Client: The target is a bacterial ABC transporter-like protein: MMLLRGEELSKSYVIGDQRIHAVHTVSVDIVPGEFVAVIGHSGSGKSTLLSMLGGLTRPTSGTVYFENESLWGQRDSRRSLMRNERIGFVFQFSSLIPTLTALDNVVLPRMFGRERVSADVYSQAEALLDTVGLTEKIHCYPSELSGGQQRRVAIARSLINRPKLLFADEPTGDLDEQTEAEVMDLLLQTLNQDGTALLMVTHNNALAERADRVLKMKDGRLL

The starting nanobody is: QVQLVESGGGMVQPGGSLRLSCAASGFAVGDNDMSWVRRAPGKGPEWVSTIYWSEGSTSYAESVEGRFTISRDNAKNTLYLQMNSLKPEDTALYYCAKLLEATEDGLQLYWGQGTQVTVSS

Predicted structure:
């Protein structure tokens, strides 16, 4: 039973007159509730692979299935809906909207494709912010938060839709070691309780060792 | 360096029109799904419209459908929102937004600083 299946994925970019091959024929499967870590050096293709699997970047060749539905075979609007409702993302940068409070940033994914956000959703967002240790900061704007606090808001945002699969790209990279461990423990406990799968790209071997599987990537290839 | 710069906001009477622009640099607008989102005073954020990169198809919030048109000019690397038949309820700070393709610098979500639209008598 596969939640996500990437088959022979390749990605090339043309920059100027050069072709850059970011990913070379990579296949990856994720089962429900599984934590998979992808490790490798900067430039190894980790983020490109994550982006293709998550429906953010179209592969040059190969295909991606989510719950046996071809992700890149869908109309753009259907793919965007599937992505928003079923998949969460935590990016290397928090990417918070600076003119929205932490609370408003967390509810943001619930509004795409829908016009209204109910009071129940705001209560859920408050609970998520409490879970990541930001109870007293829910009305703060990003400029009033540390980088680590901004990262915790982004994590809460990624969970508001109760995704089946979370993609994380260096999700705690700017946090001190103790805070990183605390945030990761809470994240993994929350994902495990909901049965949410995780694909995490990281260079942090200690975090990767917590995964059910560790995949190593070098020069655009799985080793 | 990735930037999104919104412009074209202003004050307009009910029933009027405005055209918002979002000048992008550091990535290709035509290679990305692009959205407009707005935030009215004292309210939470509200999705307005999305244009999808590969097909160029569009979607709209119910409250603006038929009145607003999202479009892009890939040669100018610019996103637009044509707003017609404006209502006081459309008063808000309008942002363009995108999620970048993966690069050597990782995945990034980018949102501009916004442009103010005020609809009043």
């Amino acid at each position: 039973m596969m939640l996500l299946r990437g088959e022979e994925l390749s990605k090339s970019y043309v920059i100027g007159d050069q072709r850059i091959h970011a990913v070379h024929t990579v296949s990856v499967d994720i089962v429900p509730g599984e934590f998979v870590a992808v490790i490798g050096h900067s430039g190894s293709g980790k983020s490109t692979l994550l982006s293709m699997l998550g429906g953010l970047t179209r592969p040059t060749s190969g295909t991606v299935y989510f719950e046996n539905e071809s992700l890149w075979g869908q109309r753009d609007s259907r793919r965007s809906l599937m992505r928003n409702e079923r998949i969460g993302f935590v990016f290397q940068f928090s990417s918070l909207i600076p003119t929205l409070t932490a609370l408003d940033n967390v509810v943001l994914p619930r509004m795409f494709g829908r016009e209204r956000v109910s009071a129940d959703v705001y209560s859920q967002a408050e609970a998520l912010l409490d879970t990541v240790g930001l109870t007293e900061k829910i009305h703060c704007y990003p400029s009033e938060l540390s980088g680590g606090q901004q990262r915790r808001v982004a994590i809460a945002r990624s969970l508001i839709n109760r995704p089946k699969l979370l993609f994380a790209d260096e999700p705690t990279g700017d946090l001190d070691e103790q805070t990183e461990a605390e945030v990761m423990d809470l994240l993994l406990q929350t994902l495990n309780q909901d049965g949410t799968a995780l694909l995490m790209v990281t260079h942090n071997n200690a975090l990767a060792e917590r995964a059910d599987r560790v995949l190593k990537m070098k020069d655009g290839r799985l080793l | 360096q990735v930037q999104l710069v919104e412009s074209g906001g202003g004050m307009v009477q009910p029933g009027g029109s405005l055209r918002l622009s979002c000048a992008a640099s550091g990535f290709a607008v035509g290679d990305n799904d692009m959205s407009w989102v707005r935030r009215a005073p004292g309210k939470g954020p509200e999705w307005v419209s999305t244009i999808y990169w590969s097909e160029g198809s569009t979607s709209y919030a119910e409250s603006v459908e038929g009145r607003f048109t999202i479009s892009r000019d890939n040669a100018k690397n610019t996103l637009y929102l044509q707003m017609n038949s404006l209502k006081p309820e459309d008063t808000a700070l309008y942002y363009c937004a995108k999620l970048l393709e993966a690069t050597e610098d990782g995945l990034q979500l980018y949102w501009g600083q916004g442009t103010q639209v005020t609809v009043s008598s």

Consultant: Every structure and outcome here comes from computation, not experiment.

Client: Should the binder mutations D33E+L107I go into affinity maturation?

Consultant: Yes; they are predicted to boost binding, making this the running best. The longer E33 in CDR1 keeps the salt bridge to target R83 and adds a hydrogen bond to S80. I107 in CDR3 retains target L50, L56 and F91 and adds S51. Either could contribute.

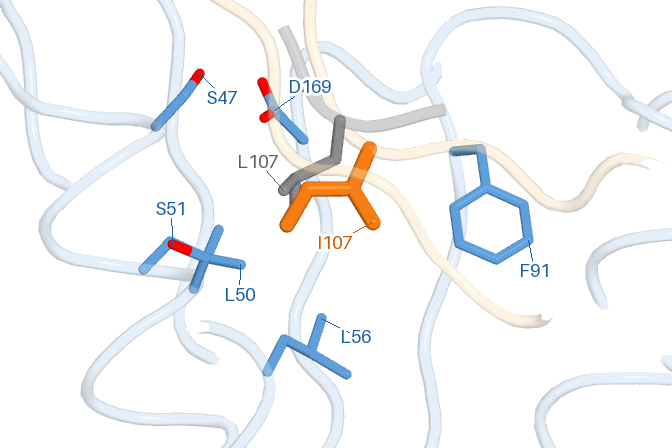
L107I near target L50, S51, L56 and F91, with the old side chain gray, the new orange and target residues blue. Here and below, any dashes link polar atoms that lie close in one sampled model; the text counts only contacts that most of the models share.

Client: What does Y52T+L99M do to affinity?

Consultant: It reduces predicted affinity. In CDR2, Y52 lies against target D76, S77 and S80, whereas the smaller threonine reaches only D76. In CDR3, M99 loses leucine's contact with target F112. Both losses may matter.

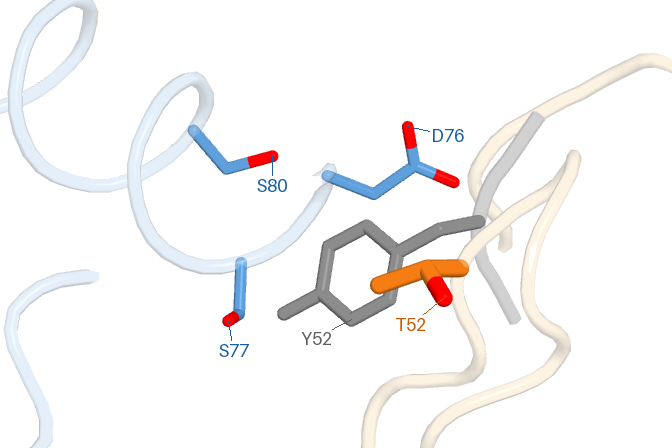
Y52T beside target D76, S77 and S80.

Client: Does the nanobody bind better with E104D+L109D?

Consultant: No, predicted binding is about the same, so neither is kept. Binder position 104 makes no lasting contact either way. D109 settles against target S95, where leucine only skimmed several residues.

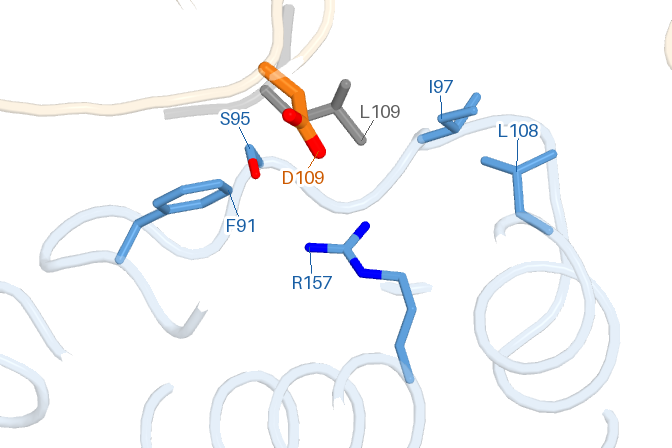
L109D near target F91, S95 and R157.

Client: Would Y52E+I107L outcompete the running best?

Consultant: No, it is expected to lose. E52 gains a salt bridge to target R114, but gives up S80 and puts negative charge beside D76, a plausible penalty. L107 loses target S51.

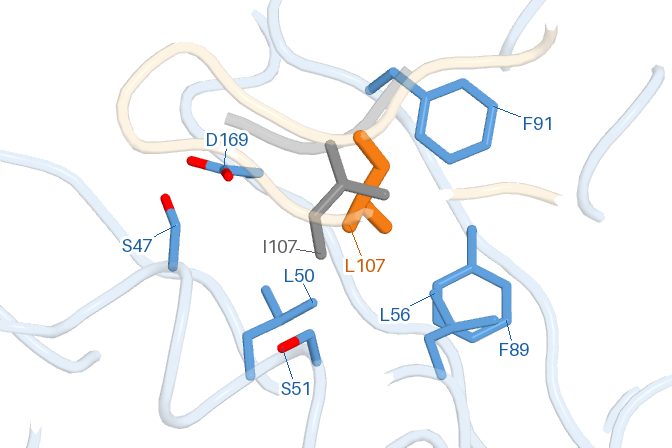
I107L among target L50, S51, L56 and F91.

Client: Should W53Q+Q108L go into maturation?

Consultant: Optional; predicted binding seems unaffected, and they are left out. Q53 gives up tryptophan's packing against target L56, W72 and D76, while L108 loses target F93 and the hydrogen bond to S95. The contacts don't explain why this costs so little.

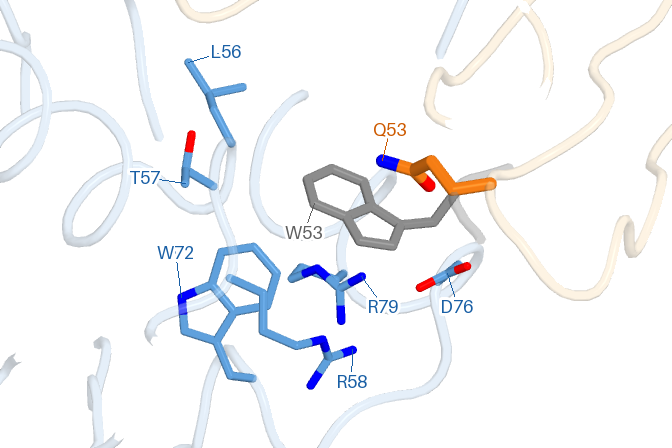
W53Q near target L56, W72 and D76.

Client: How does L100G+L109D affect affinity?

Consultant: It raises predicted affinity, and both mutations join the running best. G100 largely withdraws from target L56, F89 and F91, while D109 meets F91 and forms a backbone hydrogen bond to S95. Binder I107 shifts from target L56 to S47. Since L109D changed little alongside E104D, glycine may be letting CDR3 settle differently.

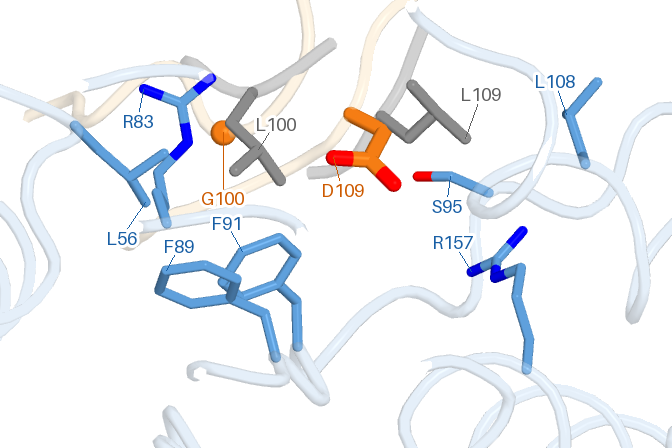
L100G+L109D near target L56, F89, F91 and S95.

Client: Is binding better with D105H+Q108E?

Consultant: No, it is modelled as worse. Binder position 105 still grazes target Q92, and 108 still rests on target F93. Both mutations alter charge, but the contacts leave the decline unexplained.

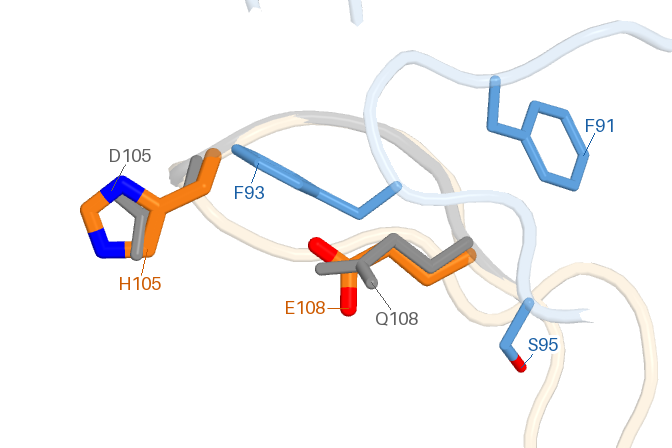
D105H+Q108E beside target F91, F93 and S95.

Client: Would Y52K+S54R beat the running best?

Consultant: No, it is predicted to lose badly. Y52 had covered target D76, S77 and S80, with binder S54 brushing D76. Positive charges might seem suited to that aspartate, but this candidate cannot be placed reliably, so its contacts are unknown.

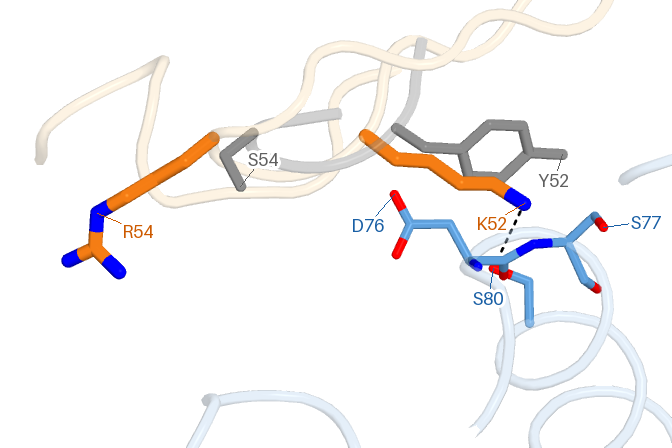
Y52K+S54R with target D76, S77 and S80.

Client: Does D105S+I107L belong in the maturation round?

Consultant: It is optional; computed binding is similar, and the running best stays. S105 remains peripheral. L107 trades target S47 for L56 while keeping L50, S51, F91 and the backbone hydrogen bond to D169, suggesting either aliphatic isomer can fit.

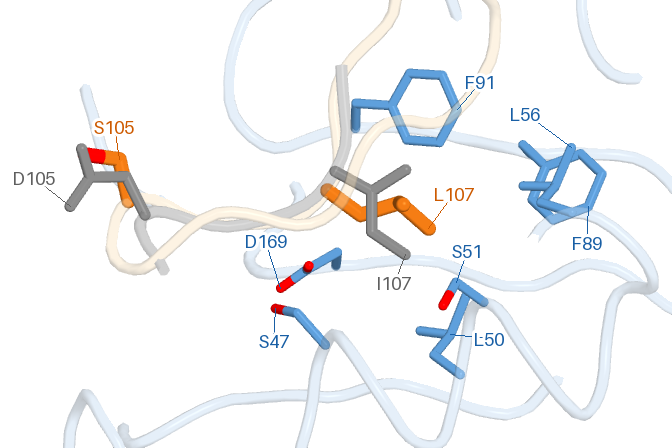
D105S+I107L near target S47, L56, F91 and D169.

Client: What happens to affinity with L99I+I107N?

Consultant: It is predicted to fall. I99, branched closer to the backbone, loses target F112. N107 hydrogen-bonds to target S47, S51 and D169 but leaves L50. Those bonds may not repay the cost of stripping water from an amide.

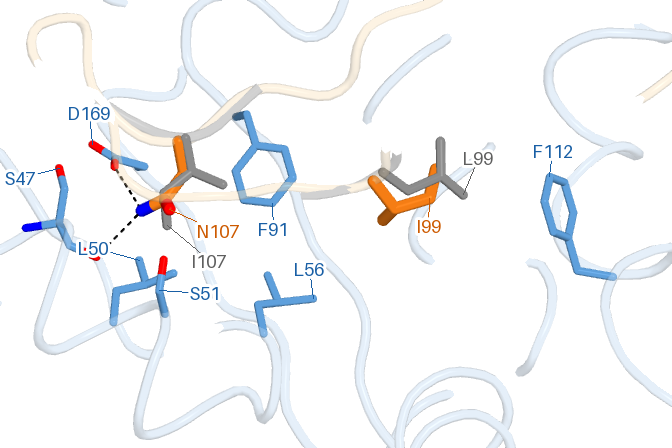
L99I+I107N near target S47, S51, F112 and D169.

Client: Does S35E+G100W make a better binder?

Consultant: No, a worse one by prediction. E35 in CDR1 puts a charge against target F112, where serine sat. W100 regains target L56, F89 and F91, while binder I107 moves back from target S47 to L56. Bulk at 100 may hinder the loop's fit, though neither mutation is isolated.

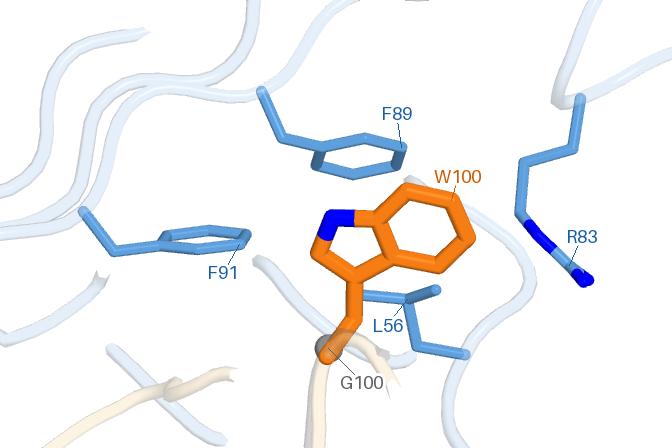
G100W beside target L56, F89 and F91.

Client: Would Y52D+W53F outcompete the running best?

Consultant: No, it is expected to fall far behind. D52 loses target S77 and S80 and sits beside the like-charged D76, which probably repels it. F53 touches target W72 instead of D76 and R79.

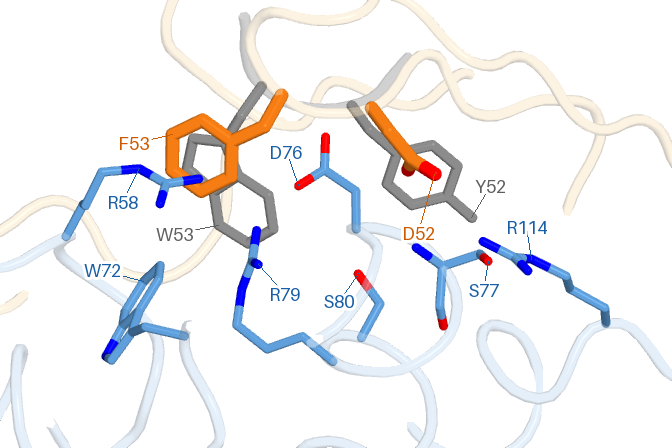
Y52D+W53F near target W72, D76, S77 and S80.

Client: Should W53H+A102L go forward?

Consultant: Yes; predicted binding improves greatly, and this becomes the running best. H53 keeps only a faint contact with target D76 and loses R79. In CDR3, L102 packs against target S47 and T48, where alanine merely brushed S51 and T57. That added reach is a plausible cause, but histidine may contribute too.

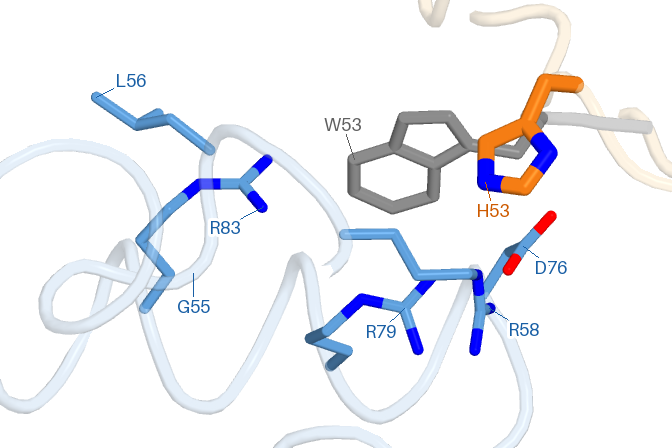
W53H near target R58, D76 and R79.

Client: What does E33D+L99G do to affinity?

Consultant: It sharply reduces predicted affinity. The mutations shorten the side chain bonded to target S80 and R83 and remove the one resting on F112. No dependable bound structure emerges to show what replaces those contacts.

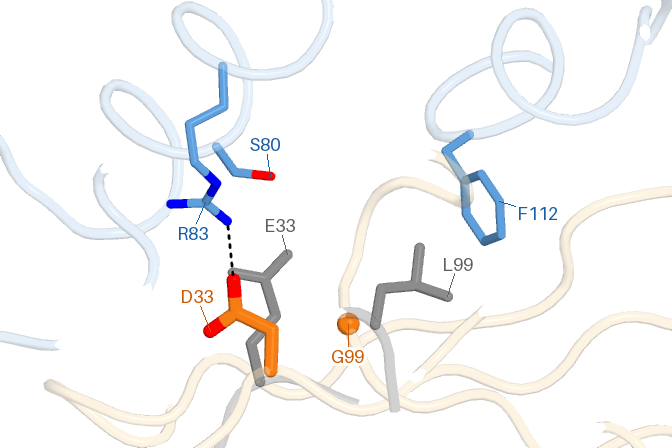
E33D+L99G with target S80, R83 and F112.

Client: Does the nanobody bind better with E33R+Q108F?

Consultant: No, it is predicted to be far worse. R33 replaces the partner of target R83 with a like charge, and F108 lacks the amide of Q108, which hydrogen-bonded to target S95. Repulsion is plausible, but the candidate's placement is too uncertain to tell.

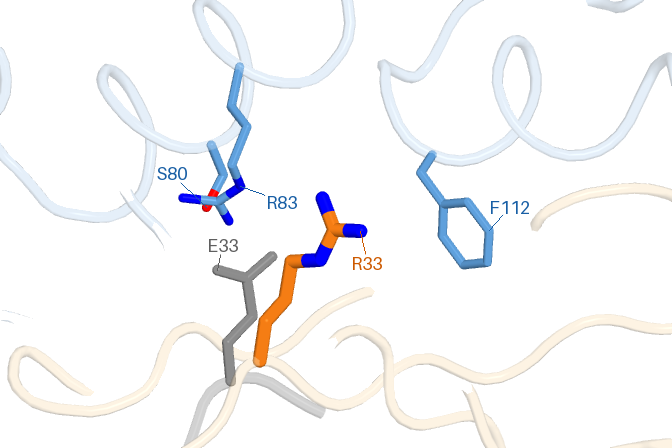
E33R with target S80, R83 and F112.

Client: Would S35T+I107F win against the running best?

Consultant: No, it is expected to lose heavily. T35 presses more closely on target F112 than serine did. F107 keeps target S51, F91 and D169 but exchanges S47 and L50 for L56, so the ring may be too bulky to sit as isoleucine does.

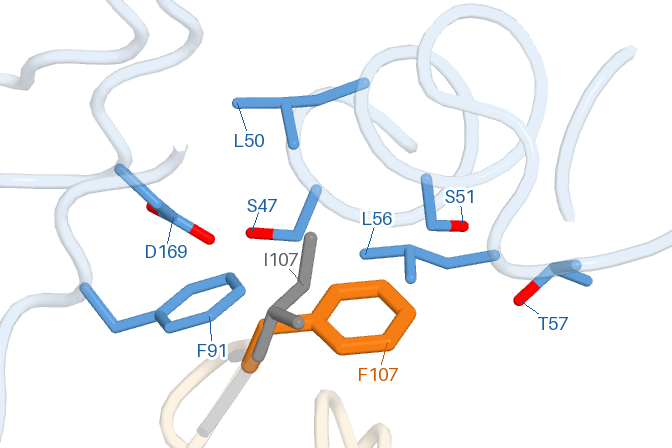
I107F among target S47, L50, L56 and F91.

Client: Which candidate is best overall?

Consultant: The one carrying D33E+W53H+L100G+A102L+L107I+L109D, predicted to bind far better than the start: QVQLVESGGGMVQPGGSLRLSCAASGFAVGDNEMSWVRRAPGKGPEWVSTIYHSEGSTSYAESVEGRFTISRDNAKNTLYLQMNSLKPEDTALYYCAKLGELTEDGIQDYWGQGTQVTVSS

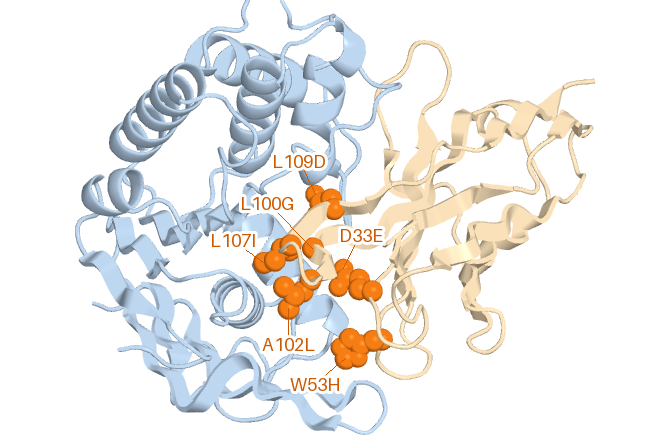
The final complex, with the target pale blue, the binder pale orange and side chains differing from the start as orange spheres.

Client: What does this target want from a binder?

Consultant: The predictions favor glutamate at binder position 33, reaching target S80 and R83, and tyrosine at 52 against target D76 and S77. In CDR3 they favor aliphatic side chains: L99 on target F112, L102 on target S47 and T48, and isoleucine or leucine at 107 beside target L50 and F91. These go with a small G100 and with D109 at target S95, while position 53 seems not to need tryptophan.

The framework also carries the modelled interface. Binder V37, P45, W47 and W111 cover a hydrophobic patch around target L108, M111 and F112, and binder R39 pairs with target D104.

The predictions disfavor candidates with arginine at binder position 33, replacements for S35, Y52 or L99, bulk at 100, or a polar or aromatic residue at 107. Because the mutations come in pairs, each single-position preference remains an inference.